# Mutating a nanobody against D-Tyr-tRNAtyr deacylase

The target was bacterial D-Tyr-tRNAtyr deacylase.

Target sequence: MRAVIQRVAKAQVLVDGQVVSRISKGLLVLIGIGINDTIDTADYLVKKIVDLRIFEDSAGKMNLSIKDINGELLLVI

Starting nanobody, numbered sequentially rather than by an antibody scheme: DVQLVESGGGLVQPGGSLRLSCAASGFTLSTYLIGWFRQAPGKEREFIGAIRESLDLRYYADSEQGRFTISRDNSKNTLYLQMNSLRPEDTAVYYCAKGHRYSIAGRHPENYNYWGQGTLVTVSS

Structure prediction before any mutation:
């Protein structure tokens, strides 16, 4: 299983021209699932992602997680 | 056969407390993003807070300033919204909602595909 994680100011998913999911500031997570992967495997990876310190604090250092900034997360499989 | 039923609304005095319930059927609460929203007359639905227990995620709108708490009872497949220090501006219809499969942590109504009927909370002397 591989993930691409992008910090975004906003993101959305459209199906047939309709917005079916939308976030403001947070993370867009693209997950590539292999034949042996399950939805439980994806949840395990997302649990690790929500604790990553990849947002800047007031001093400009990467000390904050998405939980710390009260951010949103959109998962694309 | 997914259903969400809110209850516990009513009349309460300013400064008072109220606990709303959201009973779920047709799915397991802990595996989806579940949100609380409210809608005052003439306004858009406003996000209050949400939980995704399987990911240990719980978050609230900044405007609530710690007055509201989301909790759950898995044995009853029920979510609660504890509201304290209520103000007249908290008067609204309160909704719980179940998120789309791909919505992990979102506060916009488009992220939710099933909604309850709502329960009215009136804060007045």
């Amino acid at each position: 299983m591989r993930a691409v994680i992008q910090r975004v100011a906003k993101a959305q998913v459209l199906v047939d021209g309709q917005v079916v999911s939308r976030i403001s500031k947070g993370l867009l997570v693209l997950i590539g699932i292999g034949i042996n992967d399950t939805i439980d495997t994806a949840d395990y990876l997302v649990k690790k992602i929500v604790d990553l310190r990849i947002f800047e604090d007031s001093a400009g250092k990467m000390n904050l997680s998405i939980k710390d900034i009260n951010g949103e997360l959109l998962l694309v499989i | 056969d997914v259903q969400l039923v809110e209850s516990g609304g009513g009349l309460v005095q300013p400064g008072g407390s109220l606990r709303l319930s959201c009973a779920a059927s047709g799915f397991t609460l802990s595996t989806y993003l579940i949100g609380w929203f409210r809608q005052a007359p003439g306004k858009e639905r406003e996000f209050i807070g949400a939980i995704r227990e399987s990911l240990d995620l719980r978050y609230y709108a900044d405007s609530e300033q710690g007055r509201f708490t989301i909790s759950r009872d898995n044995s009853k497949n029920t979510l609660y919204l504890q509201m304290n220090s209520l103000r007249p501006e908290d008067t609204a219809v309160y909704y719980c909602a179940k998120g789309h499969r791909y919505s992990i942590a979102g506060r916009h109504p488009e992220n939710y595909n099933y909604w309850g009927q709502g329960t009215l909370v009136t804060v007045s002397s």

All structures and outcomes here were predicted by computer, not measured in a laboratory.

## 1. Y102L + H108Y

The starting nanobody had no reliable placement on the target, so its CDR3 residues Y102 and H108 had no assignable partners. Replacing them with leucine and tyrosine left computed binding about level and the placement uncertain.

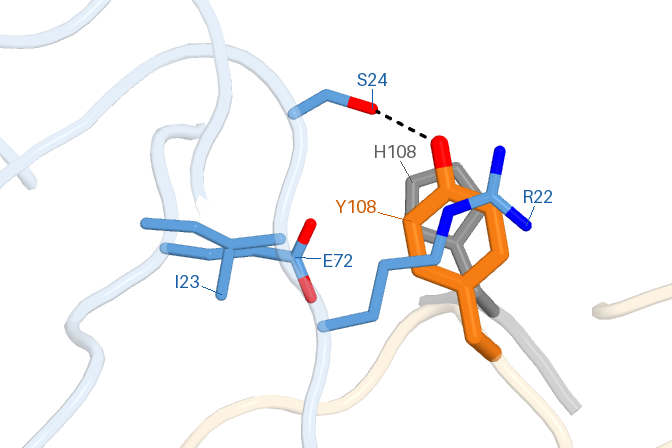
H108Y is shown with target R22, I23, S24 and E72, with the old side chain gray, the new one orange and target residues blue. In every panel, a dashed line is a polar contact in that particular model; the discussion ignores those that don't recur across predictions.

## 2. R52N + S103E

This candidate removed a positive charge from CDR2 and added a negative one to CDR3, at positions with no known contacts. By the score it roughly tied with the start, and it too lacked a settled position.

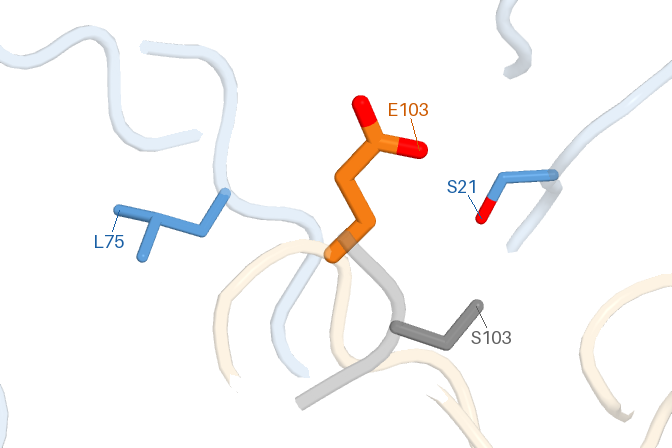
S103E is shown with target S21 and L75.

## 3. R101Y + Y102L

Two CDR3 neighbors with undefined partners became tyrosine and leucine, making the loop less polar. Computed binding hardly moved, and no dependable interface emerged.

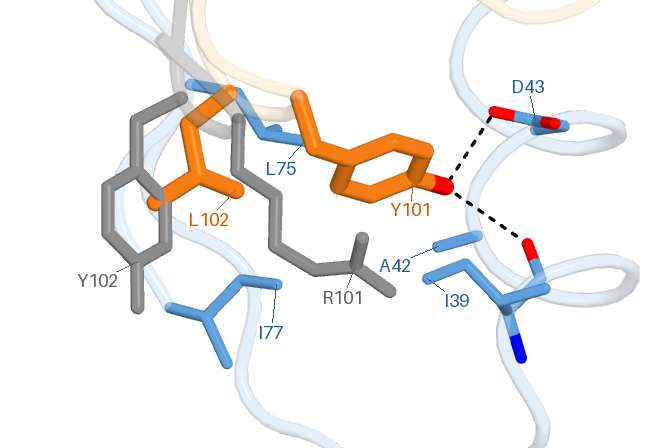
R101Y + Y102L is shown with target I39, A42, D43, L75 and I77.

## 4. D56Y + N111L

Binder D56 in CDR2 and N111 in CDR3, neither with established contacts, gave way to more hydrophobic residues. The candidate was inferior by the score. With neither design reliably placed, contacts could not explain why.

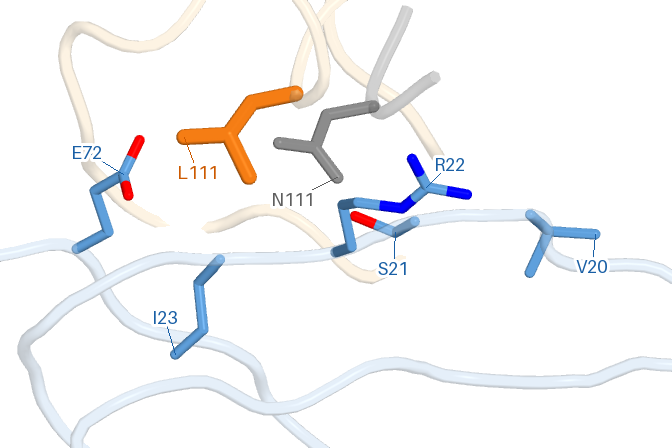
N111L is shown with target V20 through I23 and E72.

## 5. Y102I + A105F

CDR3, still without assigned partners, lost an aromatic ring at 102 and gained one at 105. Computed binding stayed about the same, and the orientation remained unresolved.

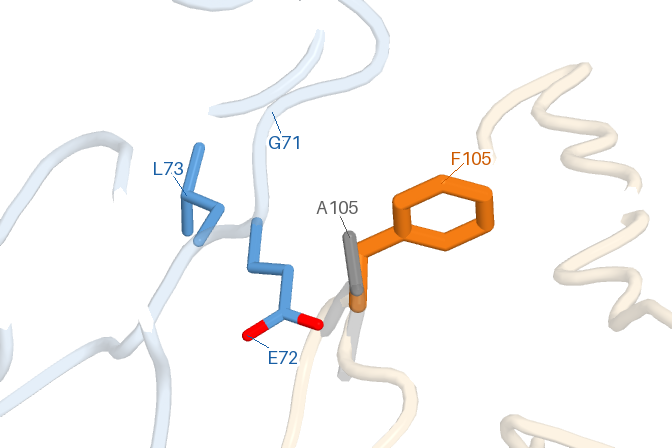
A105F is shown with target G71, E72 and L73.

## 6. Y59K + S103K

Lysines replaced binder Y59 and S103, whose contacts were also unknown. The added charge neither shifted computed binding appreciably nor settled the placement. The starting sequence remained the working design.

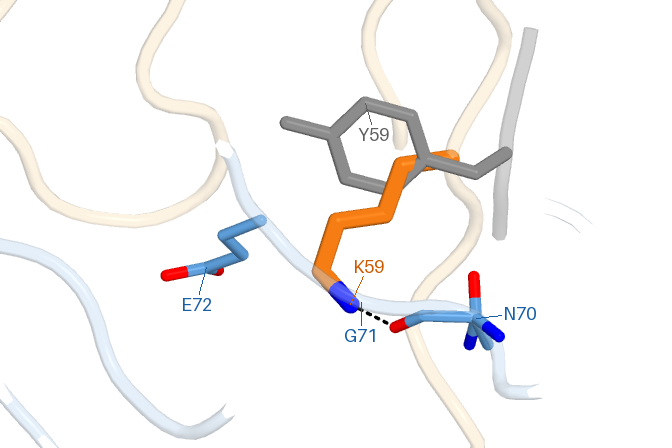
Y59K is shown with target N70, G71 and E72.

## 7. L55W + I104V

L55 in CDR2 grew to tryptophan and I104 in CDR3 shrank to valine; neither had defined partners beforehand. Computed binding went up sharply, and this became the working design.

The nanobody now had a credible position. Its W55 lay against target D43, V46, L73 and L75 and hydrogen-bonded to D43, while its V104 met target S21 and L74. A broad ring with a hydrogen-bond donor plausibly suited this meeting of helix and strand, where nonpolar side chains adjoined an acid, although neither mutation was tested alone.

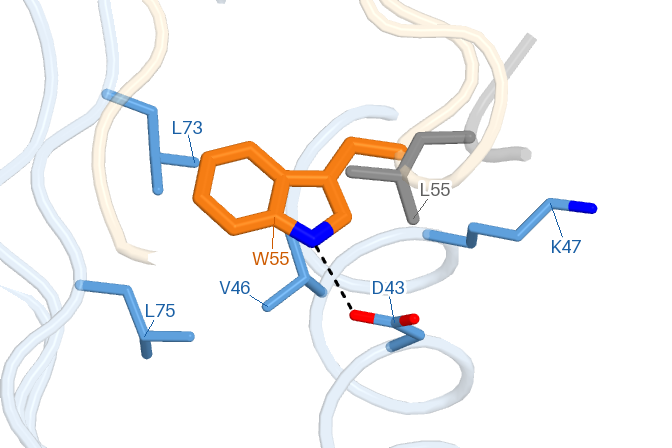
L55W is shown with target D43, V46, K47, L73 and L75.

## 8. Y102G + N111Y

Glycine replaced binder Y102, which had touched target I39, D43 and I77 and hydrogen-bonded to D43. Tyrosine replaced binder N111, which had bonded to the backbone of target R22. Computed binding went down, and the pair was discarded.

G102 only grazed target L75, whereas Y111 kept the backbone bond and reached target S21. Binder V104 lost that serine, and binder H108 exchanged its contacts with target I23 and S24 for a hydrogen bond to R22. Either the missing side chain at 102 or the wider loop rearrangement could have been responsible.

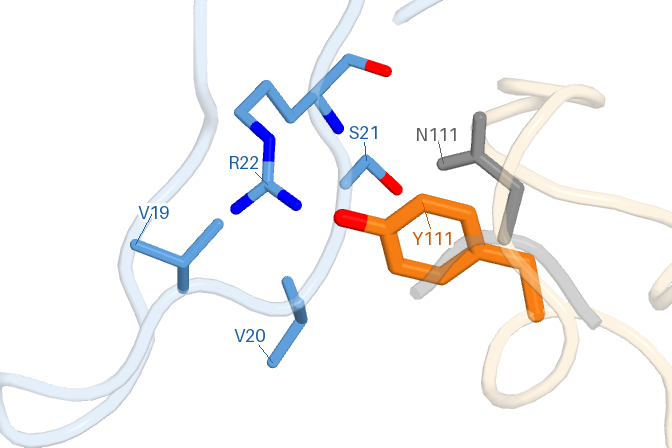
N111Y is shown with target V19, V20, S21 and R22.

## 9. Y102N

Binder Y102, with the same contacts to target I39, D43 and I77, was changed alone to asparagine. The candidate was about equal by the score and was not adopted. N102 retained only the I39 contact, suggesting that the ring and its hydrogen bond had offered little net benefit.

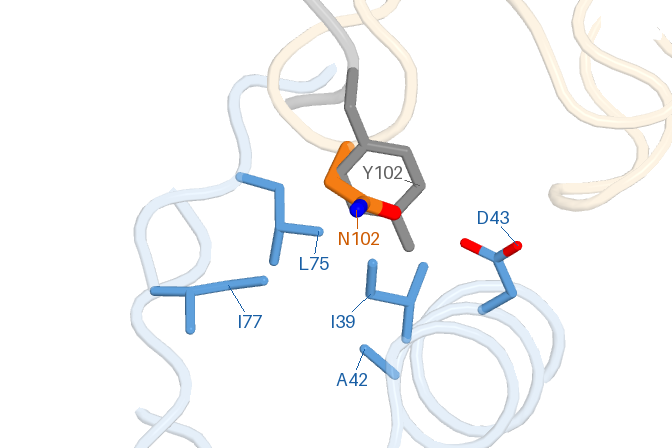
Y102N is shown with target I39, A42, D43, L75 and I77.

## 10. W55L + Y102F

Binder W55 and Y102 had both rested on the target helix and hydrogen-bonded to its D43. They became leucine and phenylalanine, whose side chains cannot make those bonds. Computed binding went down steeply, so the working design stood.

Reliable placement vanished even though binder V104 remained. Since position 102 had tolerated asparagine, losing tryptophan was the likelier cause, though the pairing left this unproven.

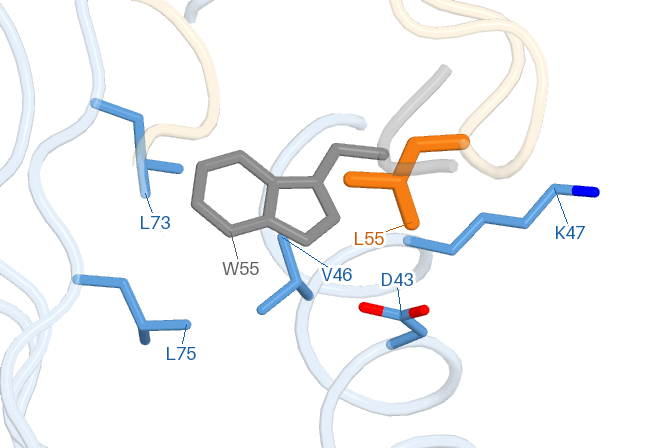
W55L is shown with target D43, V46, K47, L73 and L75.

## 11. R101Y

Binder R101, which leaned on target V20, became tyrosine. Computed binding was essentially unchanged, and arginine stayed. Tyrosine touched the same valine, so this contact apparently did not require a charge.

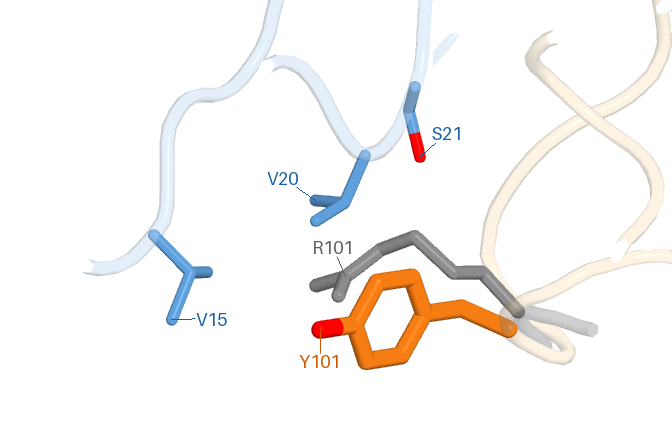
R101Y is shown with target V15, V20 and S21.

## 12. G106V + H108Y

Valine replaced binder G106, which had only brushed target I23 and E72. Tyrosine replaced binder H108, which had contacted target R22 and I23 and hydrogen-bonded to S24. Superior by the score, this candidate became the working design.

V106 settled against target E72 and bonded to it through its own backbone, while Y108 kept histidine's partners. In CDR2, L57 reached target K67 and Y59 bonded to the backbone of target G71. Binder W55 gained target K47 but lost D43 and L73. Valine may have stiffened the loop while adding contact, but its share could not be separated from tyrosine's.

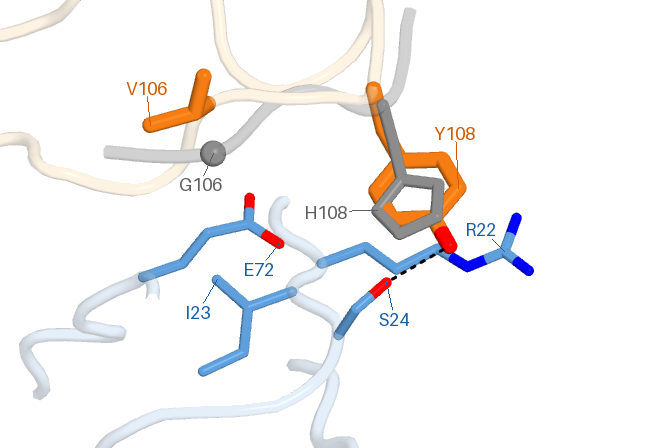
G106V + H108Y is shown with target R22, I23, S24 and E72.

## 13. Y102L

Binder Y102 now lay against target A42, D43, V46 and L75 and hydrogen-bonded to the backbone of I39. With leucine as the sole mutation, computed binding went up, and the change was carried forward.

L102 fitted among target I39, A42, D43 and L75. Salt bridges also appeared from binder R52 to target D43 and from binder R101 to target D40. A compact hydrophobic side chain probably filled this patch while letting the arginines approach the acids. The same mutation had brought no gain in candidates 1 and 3, perhaps because they lacked a settled interface to refine.

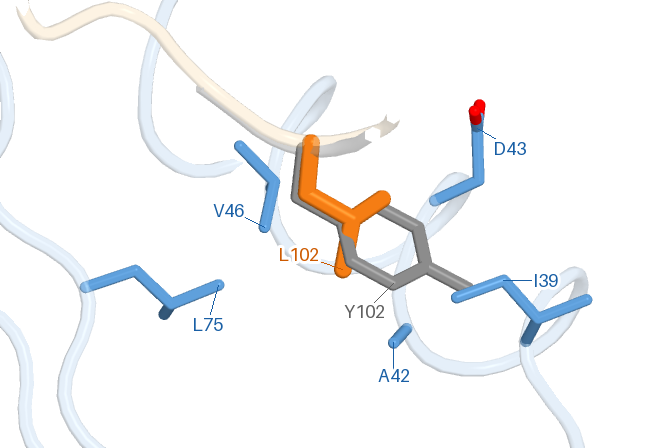
Y102L is shown with target I39, A42, D43, V46 and L75.

## 14. W55Y + Y59L

Tyrosine replaced binder W55, which by then touched target D43, V46 and K47 and bonded through its backbone to K67. Leucine replaced binder Y59, which had covered target N70 and G71 and bonded to the latter's backbone. Computed binding went up, and both mutations entered the working design.

Y55 preserved tryptophan's contacts and added a hydrogen bond to target D43. L59 kept only target N70, while the backbone of binder D56 gained a bond to target K67. Tyrosine's hydroxyl may have reached the acid more readily than tryptophan's ring nitrogen, although L59 could also have contributed.

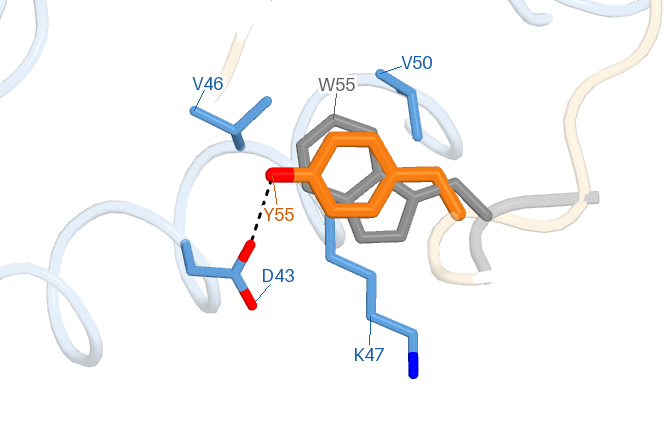
W55Y is shown with target D43, V46, K47 and V50.

## 15. Y55T

Binder Y55, spanning target D43, V46 and K47, was shortened to threonine. The result was inferior by the score and was set aside.

T55 touched target K47 and V50 and kept its backbone bond to K67, but no longer reached D43 or V46. Binder L57 also lost target K67. A hydroxyl was apparently insufficient without the reach and surface of the ring.

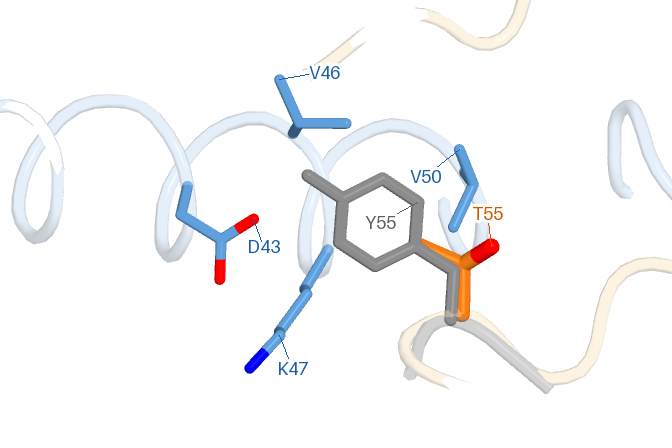
Y55T is shown with target D43, V46, K47 and V50.

## 16. Y55L + R101G

Leucine replaced binder Y55, the hydrogen-bond partner of target D43, and glycine replaced binder R101, which now rested on target I39. Computed binding went down a long way, and neither mutation was kept.

L55 contacted target V46, K47 and V50 and retained its backbone bond to K67, but missed D43. G101 had no lasting partner. Backbone bonds from binder D56 to target K67 and from binder A105 to target L73 disappeared, though binder S103 gained a bond to the backbone of target L75. The result again fitted an aromatic preference at 55, but glycine may also have loosened CDR3.

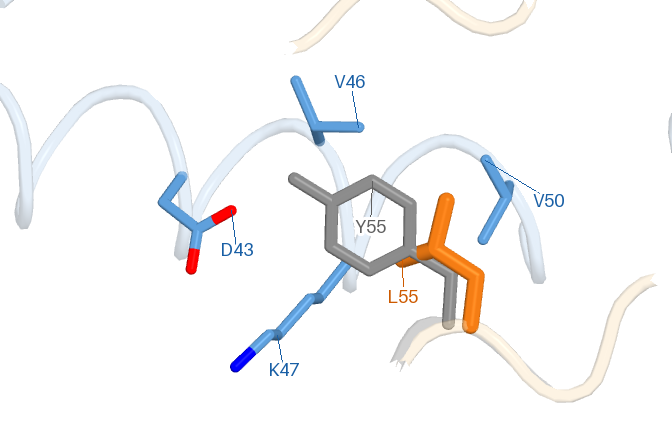
Y55L is shown with target D43, V46, K47 and V50.

## The final design and what the target favored

Candidate 14 was the best overall, far superior to the start by the score and with a confidently predicted interface. It carried L55Y + Y59L + Y102L + I104V + G106V + H108Y.

Final sequence: DVQLVESGGGLVQPGGSLRLSCAASGFTLSTYLIGWFRQAPGKEREFIGAIRESYDLRLYADSEQGRFTISRDNSKNTLYLQMNSLRPEDTAVYYCAKGHRLSVAVRYPENYNYWGQGTLVTVSS

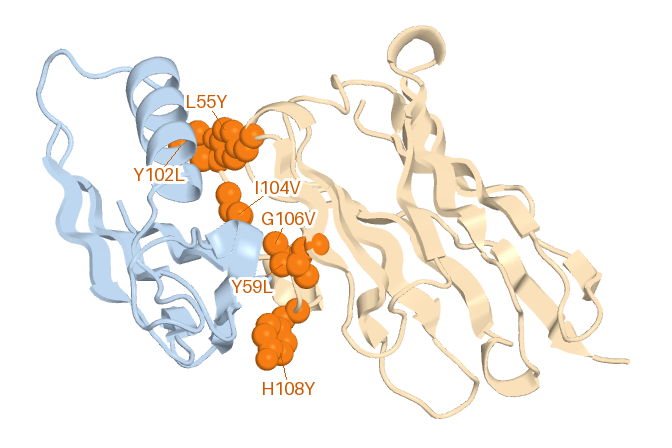
The final complex is shown with the target pale blue, the binder pale orange and side chains that differ from the start as orange spheres.

Along the target helix, the predictions favored an aromatic hydrogen-bond donor at binder position 55, covering target V46 and K47 while reaching D43. At binder position 102 they favored leucine against target I39, A42 and L75, with binder R52 nearby pairing with target D43.

Along the target strands, the favored design joined the backbones of binder V104 and A105 to that of target L73. Binder V106 and Y108, beneficial as a pair, supplied a branched side chain at target E72 and a polar ring at target R22 through S24. Salt bridges linked binder R107 to target E72 and binder E110 to target R22, though neither binder residue was tested by mutation.

The predictions argued against threonine at binder position 55. On the weaker evidence of paired mutations, they also disfavored leucine there, glycine at 101 or 102, tyrosine at 56, and bulkier replacements for N111, whose small polar side chain suited hydrogen bonding to target S21 and the R22 backbone.